# Swapping side chains in an antibody against a nucleoside phosphorylase

The target was a pyrimidine/purine nucleoside phosphorylase from Bacteroidota, or possibly one domain of it, and the binder was an antibody Fv.

Target sequence: MSTTNNESPVAHNSYFDGTVQSLALATDKGKATVGVMKPGKYTFGTAAPEEMIVVAGELNVKLPGEDWAVYYAHQPFSIAANQSFDVSCDNDVAYICYYG

Starting design: VH: EVQLLESGGGLVQPGGSLRLSCAASGFTDDLYKDSWVRQAPGKGLEWVSSIRNFAGKTYYADSVKGRFTISRDNSKNTLYLQMNSLRAEDTAVYYCARIGILVPNSNPVTAVWGQGTTVTVSS VL: QAVLTQPASLSASPGASASLTCTLRSGISVGGFSIYWYQQKPGSPPQYLLRYYSDSIKQQGSGVPSRFSGSKDASANAGILLISGLQSEDEADYYCMISHEGRFVFGGGTKLTVL

Folding the sequences together gives this model.
Amino acid sequence: MSTTNNESPVAHNSYFDGTVQSLALATDKGKATVGVMKPGKYTFGTAAPEEMIVVAGELNVKLPGEDWAVYYAHQPFSIAANQSFDVSCDNDVAYICYYG
Amino acid sequence: EVQLLESGGGLVQPGGSLRLSCAASGFTDDLYKDSWVRQAPGKGLEWVSSIRNFAGKTYYADSVKGRFTISRDNSKNTLYLQMNSLRAEDTAVYYCARIGILVPNSNPVTAVWGQGTTVTVSS
Amino acid sequence: QAVLTQPASLSASPGASASLTCTLRSGISVGGFSIYWYQQKPGSPPQYLLRYYSDSIKQQGSGVPSRFSGSKDASANAGILLISGLQSEDEADYYCMISHEGRFVFGGGTKLTVL
């Protein structure tokens, strides 16, 4: 479940009972969020194409039609719109996600 | 329930080679990391190397990088450690260990150790 | 500087509690890490006890008694293994471990003596 605080100068999203949280920003590549994942397993859906880049930590990722892979800091992956993908991590992970 | 059994240890001269095996039996999580962990006589546990059961990603301790190679044969459900250019400080009991990776729709992960196999590097 | 530091030994009486610490080096915050704990008795392989990240994110090993529990002390930057109601069979070496930068790192181990 995601929540958003529209009254803050920085929009805040919270998912999975608070174990994944992100803050919105505008970049020269368009809209983005910077987020933190606590250890756990998560399934995400996309509405628009997304590019995710791990900033810190180690993230296991299952993209549609692909086998599981692991991503470390500075390693990107992309997901098309209207897809579902799975992730898991054993320690804290930070990421940036670009939309569009 | 997964069970792990190591083999291939022995006495070898410095500069020699050995290949350790770890046979796995039983069923485990869909995703896991297999590891080699060693323990020198009277010392603590030292991680040596790990491999994921998918994508072939491997990891090595600095002390063994370039000399040891971890691999898996999925058809035999067996983990290997090829040890080359062995040194006296490689003398230890070598354990294999498996830690399941938590994924959506999975139960709690497993964490199991084998019984160990002894490597002695001596002139 | 060692990534994980454990005291070399600890003694406690039967029926009492033992608190075994696993301190992370400066620059690595315990708050972001799952701490794994293992027990090893003489002549035997290590056995998994438990994993602790938080009270809501933790796992007890199969068959491990509930008197073994994990916690963290953020001010000391340490993971803690608590063993309550100590029994003679709890005399063993105890190791903490984390996954850090894709590698597993063990502490030096604590020998627990039950007097």

The site combined strand residues, including Lys41, Asn60 and Val70, with loops carrying aromatic Trp68 and Tyr72, polar Asn91, and acidic Glu58, Asp90 and Asp92. Antibody residues are labelled heavy or light and numbered sequentially along each chain; unlabelled residues belong to the target. Every structure and outcome here was predicted computationally, and none was tested by experiment.

## The light chain and the heavy loops near Trp68

The starting antibody served as the first working design. The first variant combined light G32F and light I57V. Light Gly32 had made a backbone-to-backbone hydrogen bond with Asp92, while light Ile57 only grazed Lys38 and Pro39. The pair was predicted to diminish binding sharply, and no reliable complex emerged. A phenyl ring may have crowded the close backbone approach that glycine allowed, though neither swap was tested alone.

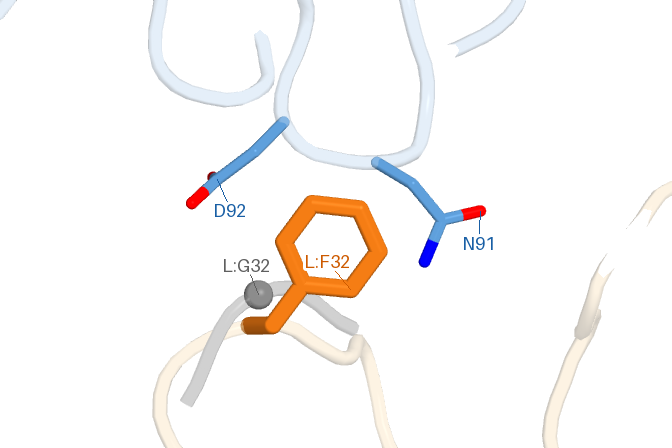
Light G32F is shown near Asn91 and Asp92, with the old side chain in gray, the new one in orange and target residues in blue. Throughout, dashed lines are the polar contacts of just the one model drawn; the discussion ignores those that don't recur across predictions.

Heavy R52K came with light S34G. Heavy Arg52 had rested against Val70, and light Ser34 had hydrogen-bonded to the Asp90 backbone and, through its own backbone, to Asn91. This variant was expected to be a much weaker binder, with no dependable placement on the target. Lysine keeps arginine's charge but lacks its flat guanidinium group, and glycine has no hydroxyl; either loss could have mattered.

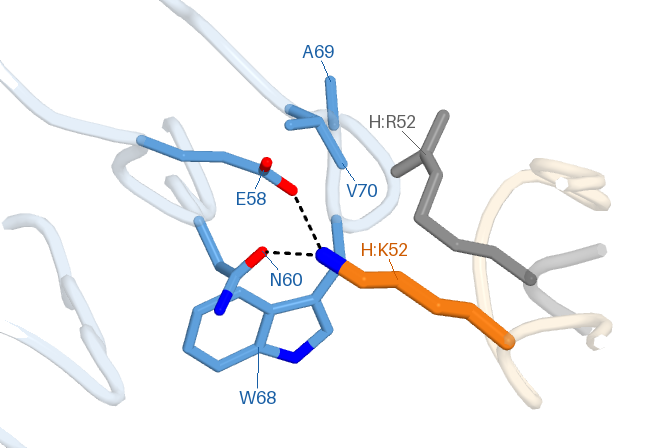
Heavy R52K is shown with Glu58, Asn60, Trp68, Ala69 and Val70.

Light Y36F and light G102L changed a tyrosine that touched and hydrogen-bonded to Asp90, and a glycine that brushed Glu58 and Tyr72. Together they were predicted to diminish binding greatly. The new contacts were uncertain, but phenylalanine cannot donate a hydrogen bond to a carboxylate, and leucine may have added unwelcome bulk.

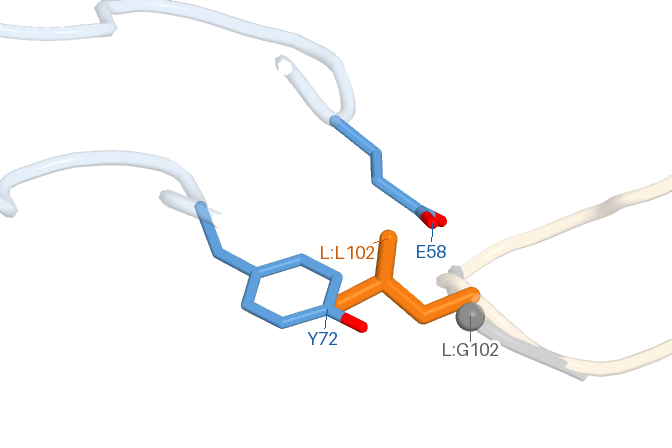
Light G102L is overlaid on the earlier pose beside Glu58 and Tyr72.

Another variant joined heavy V103Q to light R51H. Heavy Val103, in CDR-H3, had leaned on Trp68, and the framework residue light Arg51 had formed a salt bridge with Asp90. A far weaker binder was expected, and its orientation could not be settled. Histidine, shorter and mostly neutral, was probably a poor partner for aspartate, while glutamine brought a longer, polar group to a hydrophobic contact.

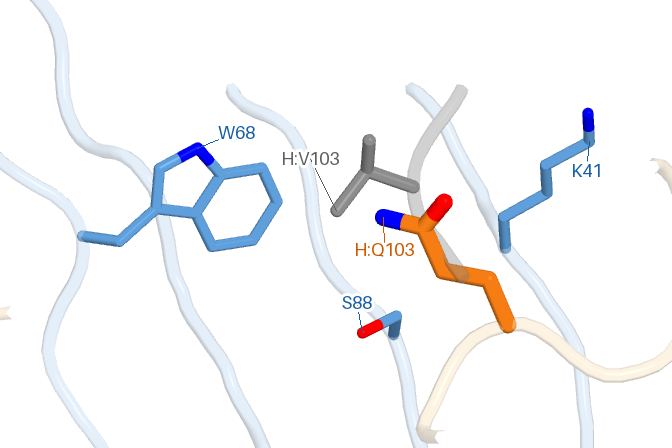
Heavy V103Q is overlaid on the earlier pose near Lys41, Trp68 and Ser88.

Light S34G returned alongside heavy N105D, again removing the serine that bonded to Asp90 and Asn91, and also replacing an asparagine in marginal contact with Lys41. These swaps were predicted to diminish binding. Light Gly34 kept the backbone bond to Asn91. However, Asp90 lost its hydrogen bond from light Tyr36 and its salt bridge with light Arg51, which bonded to its backbone instead. The serine may have helped organize this network, although the heavy swap could also have contributed.

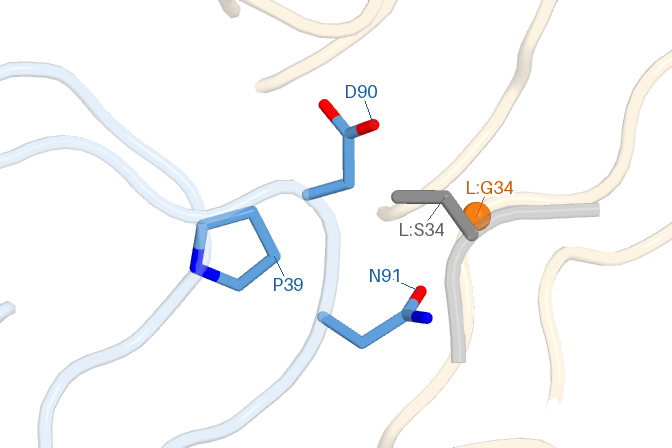
Light S34G is shown with Pro39, Asp90 and Asn91.

Light G32D was paired with light Y53L. The glycine had bonded to the Asp92 backbone, while light Tyr53, in CDR-L2, had lain against Lys38, Pro39 and Asp92 and hydrogen-bonded to both charged residues. The variant was expected to be a much weaker binder and gave no trustworthy complex. Plausibly, the new aspartate repelled Asp92, or leucine could not replace the tyrosine's ring and hydroxyl.

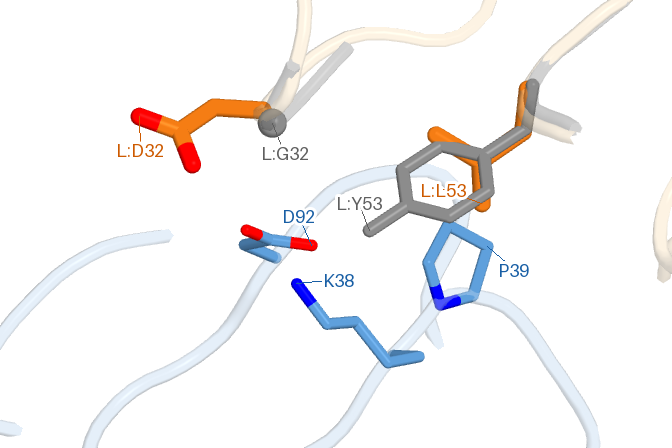
Light Y53L and light G32D are overlaid on the earlier pose with Lys38, Pro39 and Asp92.

Heavy K57M and heavy V103Q replaced residues that had touched Val70 and Trp68, respectively. The combination was predicted to diminish binding severely, leaving no reliable contacts to inspect. Both variants containing heavy Gln103 had now fared badly, which cast suspicion on it without isolating it. The working design remained the starting antibody.

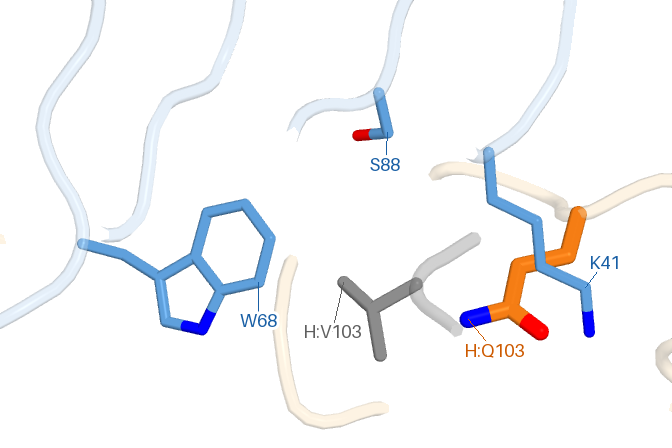
Heavy V103Q from this variant is laid onto the earlier pose beside Lys41, Trp68 and Ser88.

## The third loops of both chains

Heavy V103T was combined with light S99N. The valine had contacted Trp68, and the serine's backbone had bonded to Asn91. This pair was predicted to boost binding, and it became the working design. Light Asn99 preserved the backbone bond, heavy Thr103 made no persistent contact, and heavy Phe54 lost touch with Ala69. These contacts did not explain the gain, and neither swap could take sole credit. Threonine does retain valine's compact, branched shape, which may have suited this position better than glutamine's long reach.

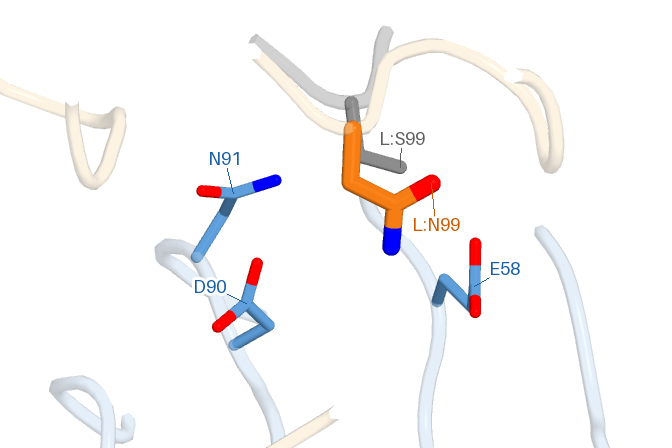
Light S99N is shown with Glu58, Asp90 and Asn91.

Light E101F altered a CDR-L3 glutamate that only skimmed Glu58 and Tyr72. The result was expected to be a far weaker binder. It could not be placed reliably, so the cause stayed unclear. Removing an acid near Glu58 might have eased repulsion, but a large ring may have disturbed the loop.

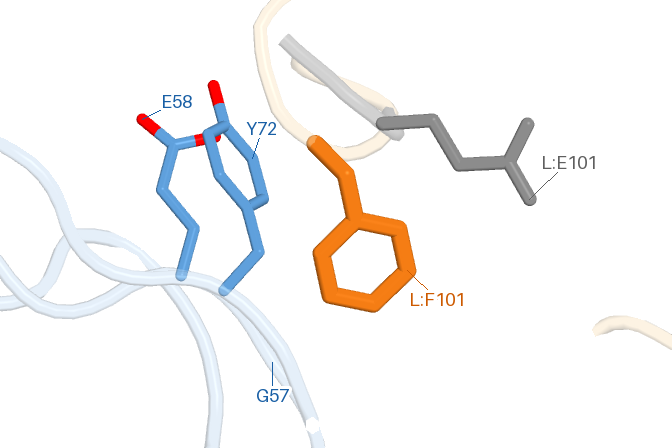
Light E101F is overlaid on the earlier pose near Gly57, Glu58 and Tyr72.

## The second loops of both chains

Heavy F54Y added a hydroxyl to a CDR-H2 ring that sat against Trp68. This single swap was predicted to boost binding and was carried into the working design. Heavy Tyr54 kept the Trp68 contact, touched Ala69 and hydrogen-bonded to Asn60, suggesting that the hydroxyl found a polar partner without sacrificing aromatic packing.

Other contacts shifted too. Heavy Leu102 gained a backbone bond to Ser88, and heavy Thr103 gained one to Kys41 while settling against Trp68. In exchange, heavy Leu31 left Asn60, heavy Leu102 left Lys41, and light Gly102 lost a backbone bond to Glu58.

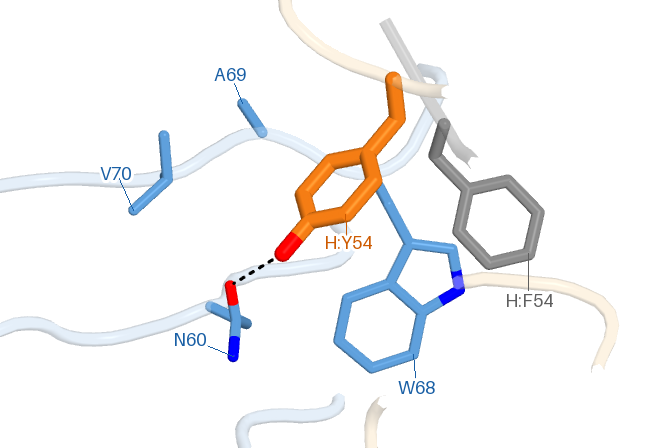
Heavy F54Y is shown with Asn60, Trp68, Ala69 and Val70.

Light Y53W enlarged the aromatic residue that covered Pro39 and bonded to Lys38 and Asp92. It was predicted to diminish binding steeply, and no convincing complex formed. Tryptophan is bulkier and lacks a hydroxyl that can both donate and accept hydrogen bonds, so it probably could not serve both charged partners.

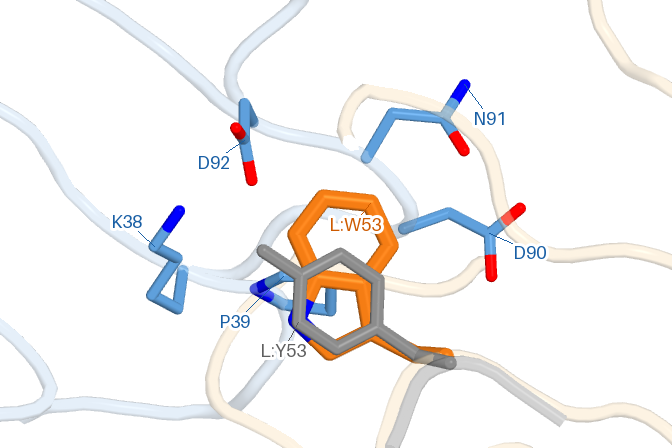
Light Y53W is overlaid on the earlier pose with Lys38, Pro39, Asp90, Asn91 and Asp92.

Heavy R52S shortened an arginine that, in the working design, now formed a salt bridge with Glu58 as well as touching Val70. A much weaker binder was expected. Serine held no lasting contact with the target. Heavy Lys33 took up a salt bridge with Glu58 and heavy Pro104 met Lys41, but these apparently could not compensate.

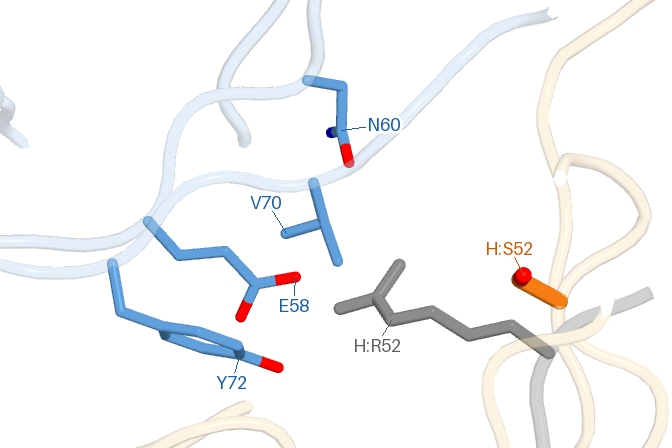
Heavy R52S is shown with Glu58, Asn60, Val70 and Tyr72.

Heavy R52A cut the same partner of Glu58 and Val70 down to a methyl group. The swap was predicted to diminish binding greatly. Alanine made no stable contact, and although heavy Tyr54 picked up Val70, heavy Thr103 lost Trp68. The position seemed to need reach that neither small residue offered.

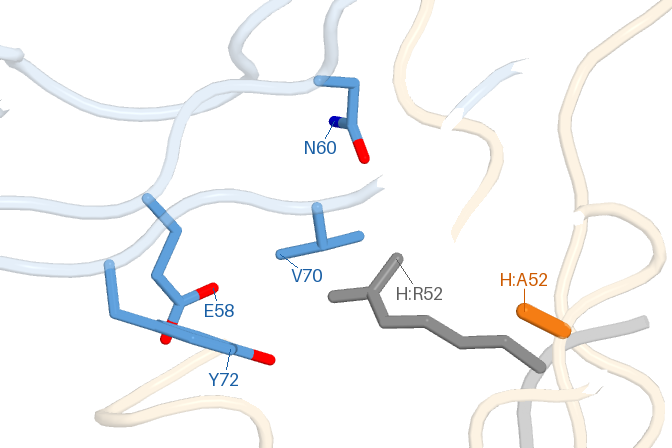
Heavy R52A is shown beside Glu58, Asn60, Val70 and Tyr72.

## Around Lys41, Asp90 and Glu58

Heavy S106D and light G102L changed residues in faint contact with Lys41 and Glu58, respectively. This variant was expected to be a weaker binder. The aspartate formed no steady pairing with Lys41, whereas the leucine nestled against Glu58 and Tyr72, and heavy Leu31 regained Asn60. Meanwhile, heavy Tyr59 lost its hydrogen bond to Tyr72, and heavy Leu102 lost its Gly40 contact and Ser88 bond. The added packing may have cost more useful interactions, though the two swaps could not be separated.

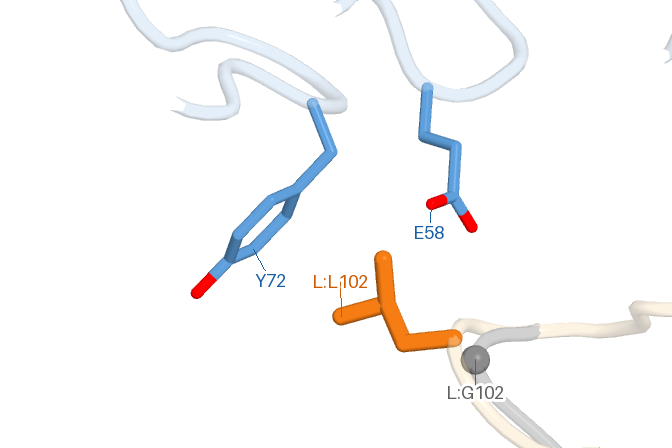
Light G102L is shown with Glu58 and Tyr72.

Light S34L put a hydrophobic side chain in place of the CDR-L1 serine that bonded to Asp90 and Asn91. On its own, it was predicted to diminish binding sharply. The backbone bond to Asn91 survived, but the bond to the Asp90 backbone vanished, and heavy Leu102 left Gly40. Together with the glycine variants, this pointed to a need for a small side chain bearing a hydroxyl.

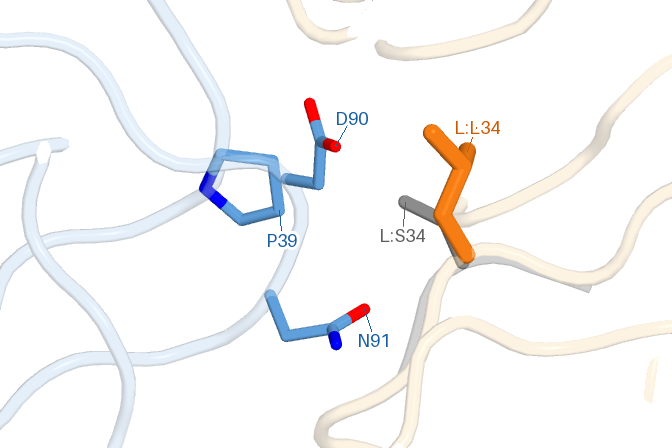
Light S34L is shown with Pro39, Asp90 and Asn91.

Heavy S106R introduced a long, positive side chain where serine had just reached Lys41. The variant was expected to be a far weaker binder. Arginine found no consistent partner. Light Gly102 regained its backbone bond to Glu58, but CDR-H3 lost its Gly40 contact and its backbone bonds to Ser88 and Lys41. Since variants with either charge here loosened that loop's contacts, disturbed loop shape seemed likelier than simple repulsion.

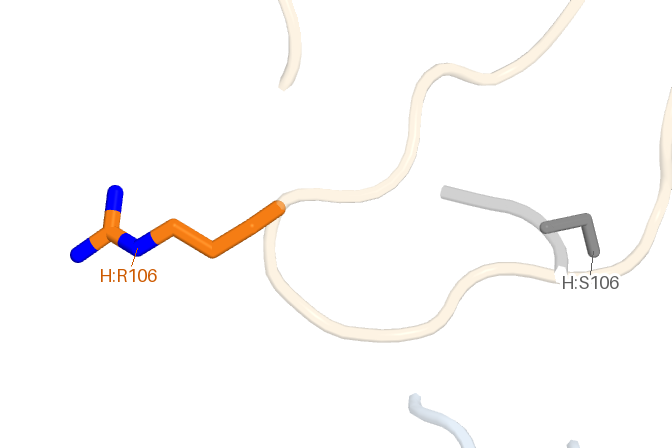
Heavy R106 and the serine it replaced in S106R are shown with the old binder laid onto the new pose, with no target residue near enough to draw.

Heavy R52I was tried with the reversion light N99S. Heavy Arg52 had engaged Glu58 and Val70, while light Asn99 by now hydrogen-bonded to Asp90 besides its backbone bond to Asn91. These swaps were predicted to diminish binding severely. Isoleucine retained Val70 but not the salt bridge, and serine kept Asn91 while trading Asp90 for Glu58. Heavy Pro104 gained contact with Lys41, but heavy-chain hydrogen bonds to Tyr72, Ser88 and Lys41 disappeared. Packing alone probably could not replace the arginine, although the reversion may have shared the blame.

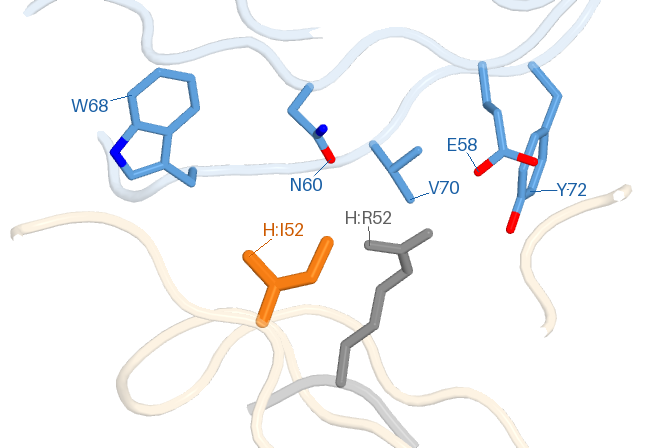
Heavy R52I is shown with Glu58, Asn60, Trp68, Val70 and Tyr72.

## The whole interface

The best design carried heavy F54Y, heavy V103T and light S99N. It was expected to be a stronger binder than the starting antibody, and its interface was modelled with moderate confidence.

Final design: VH: EVQLLESGGGLVQPGGSLRLSCAASGFTDDLYKDSWVRQAPGKGLEWVSSIRNYAGKTYYADSVKGRFTISRDNSKNTLYLQMNSLRAEDTAVYYCARIGILTPNSNPVTAVWGQGTTVTVSS VL: QAVLTQPASLSASPGASASLTCTLRSGISVGGFSIYWYQQKPGSPPQYLLRYYSDSIKQQGSGVPSRFSGSKDASANAGILLISGLQSEDEADYYCMINHEGRFVFGGGTKLTVL

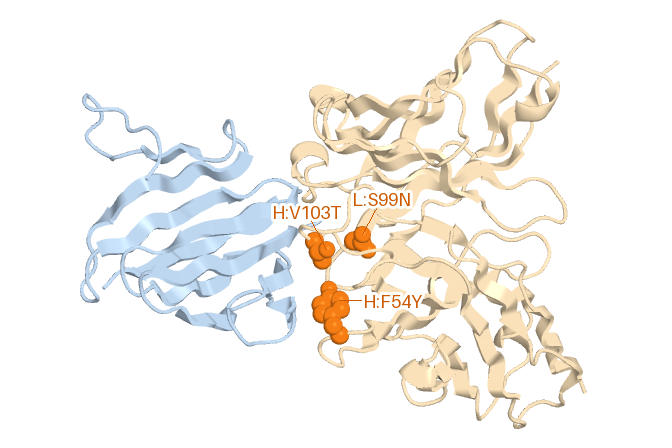
The final complex is shown with the target in pale blue, the binder in pale orange and the side chains that differ from the start as orange spheres.

Around Asp90, Asn91 and Asp92, the predictions favored hydrogen-bond donors and a positive charge: light Ser34, light Tyr36, light Arg51, light Tyr53 and light Asn99, with light Gly32 allowing a close backbone approach. Single swaps supported light Ser34 and light Tyr53; evidence for the others came from pairs.

Across Glu58, Asn60, Trp68 and Val70, they favored heavy Arg52 for both charge and reach, heavy Tyr54 for a ring tipped with a hydroxyl and, less certainly, a compact branched residue at heavy position 103. They disfavored removing bonded hydroxyls, shortening heavy Arg52, and adding bulk or charge at lightly touching positions such as light Glu101, light Gly102 and heavy Ser106.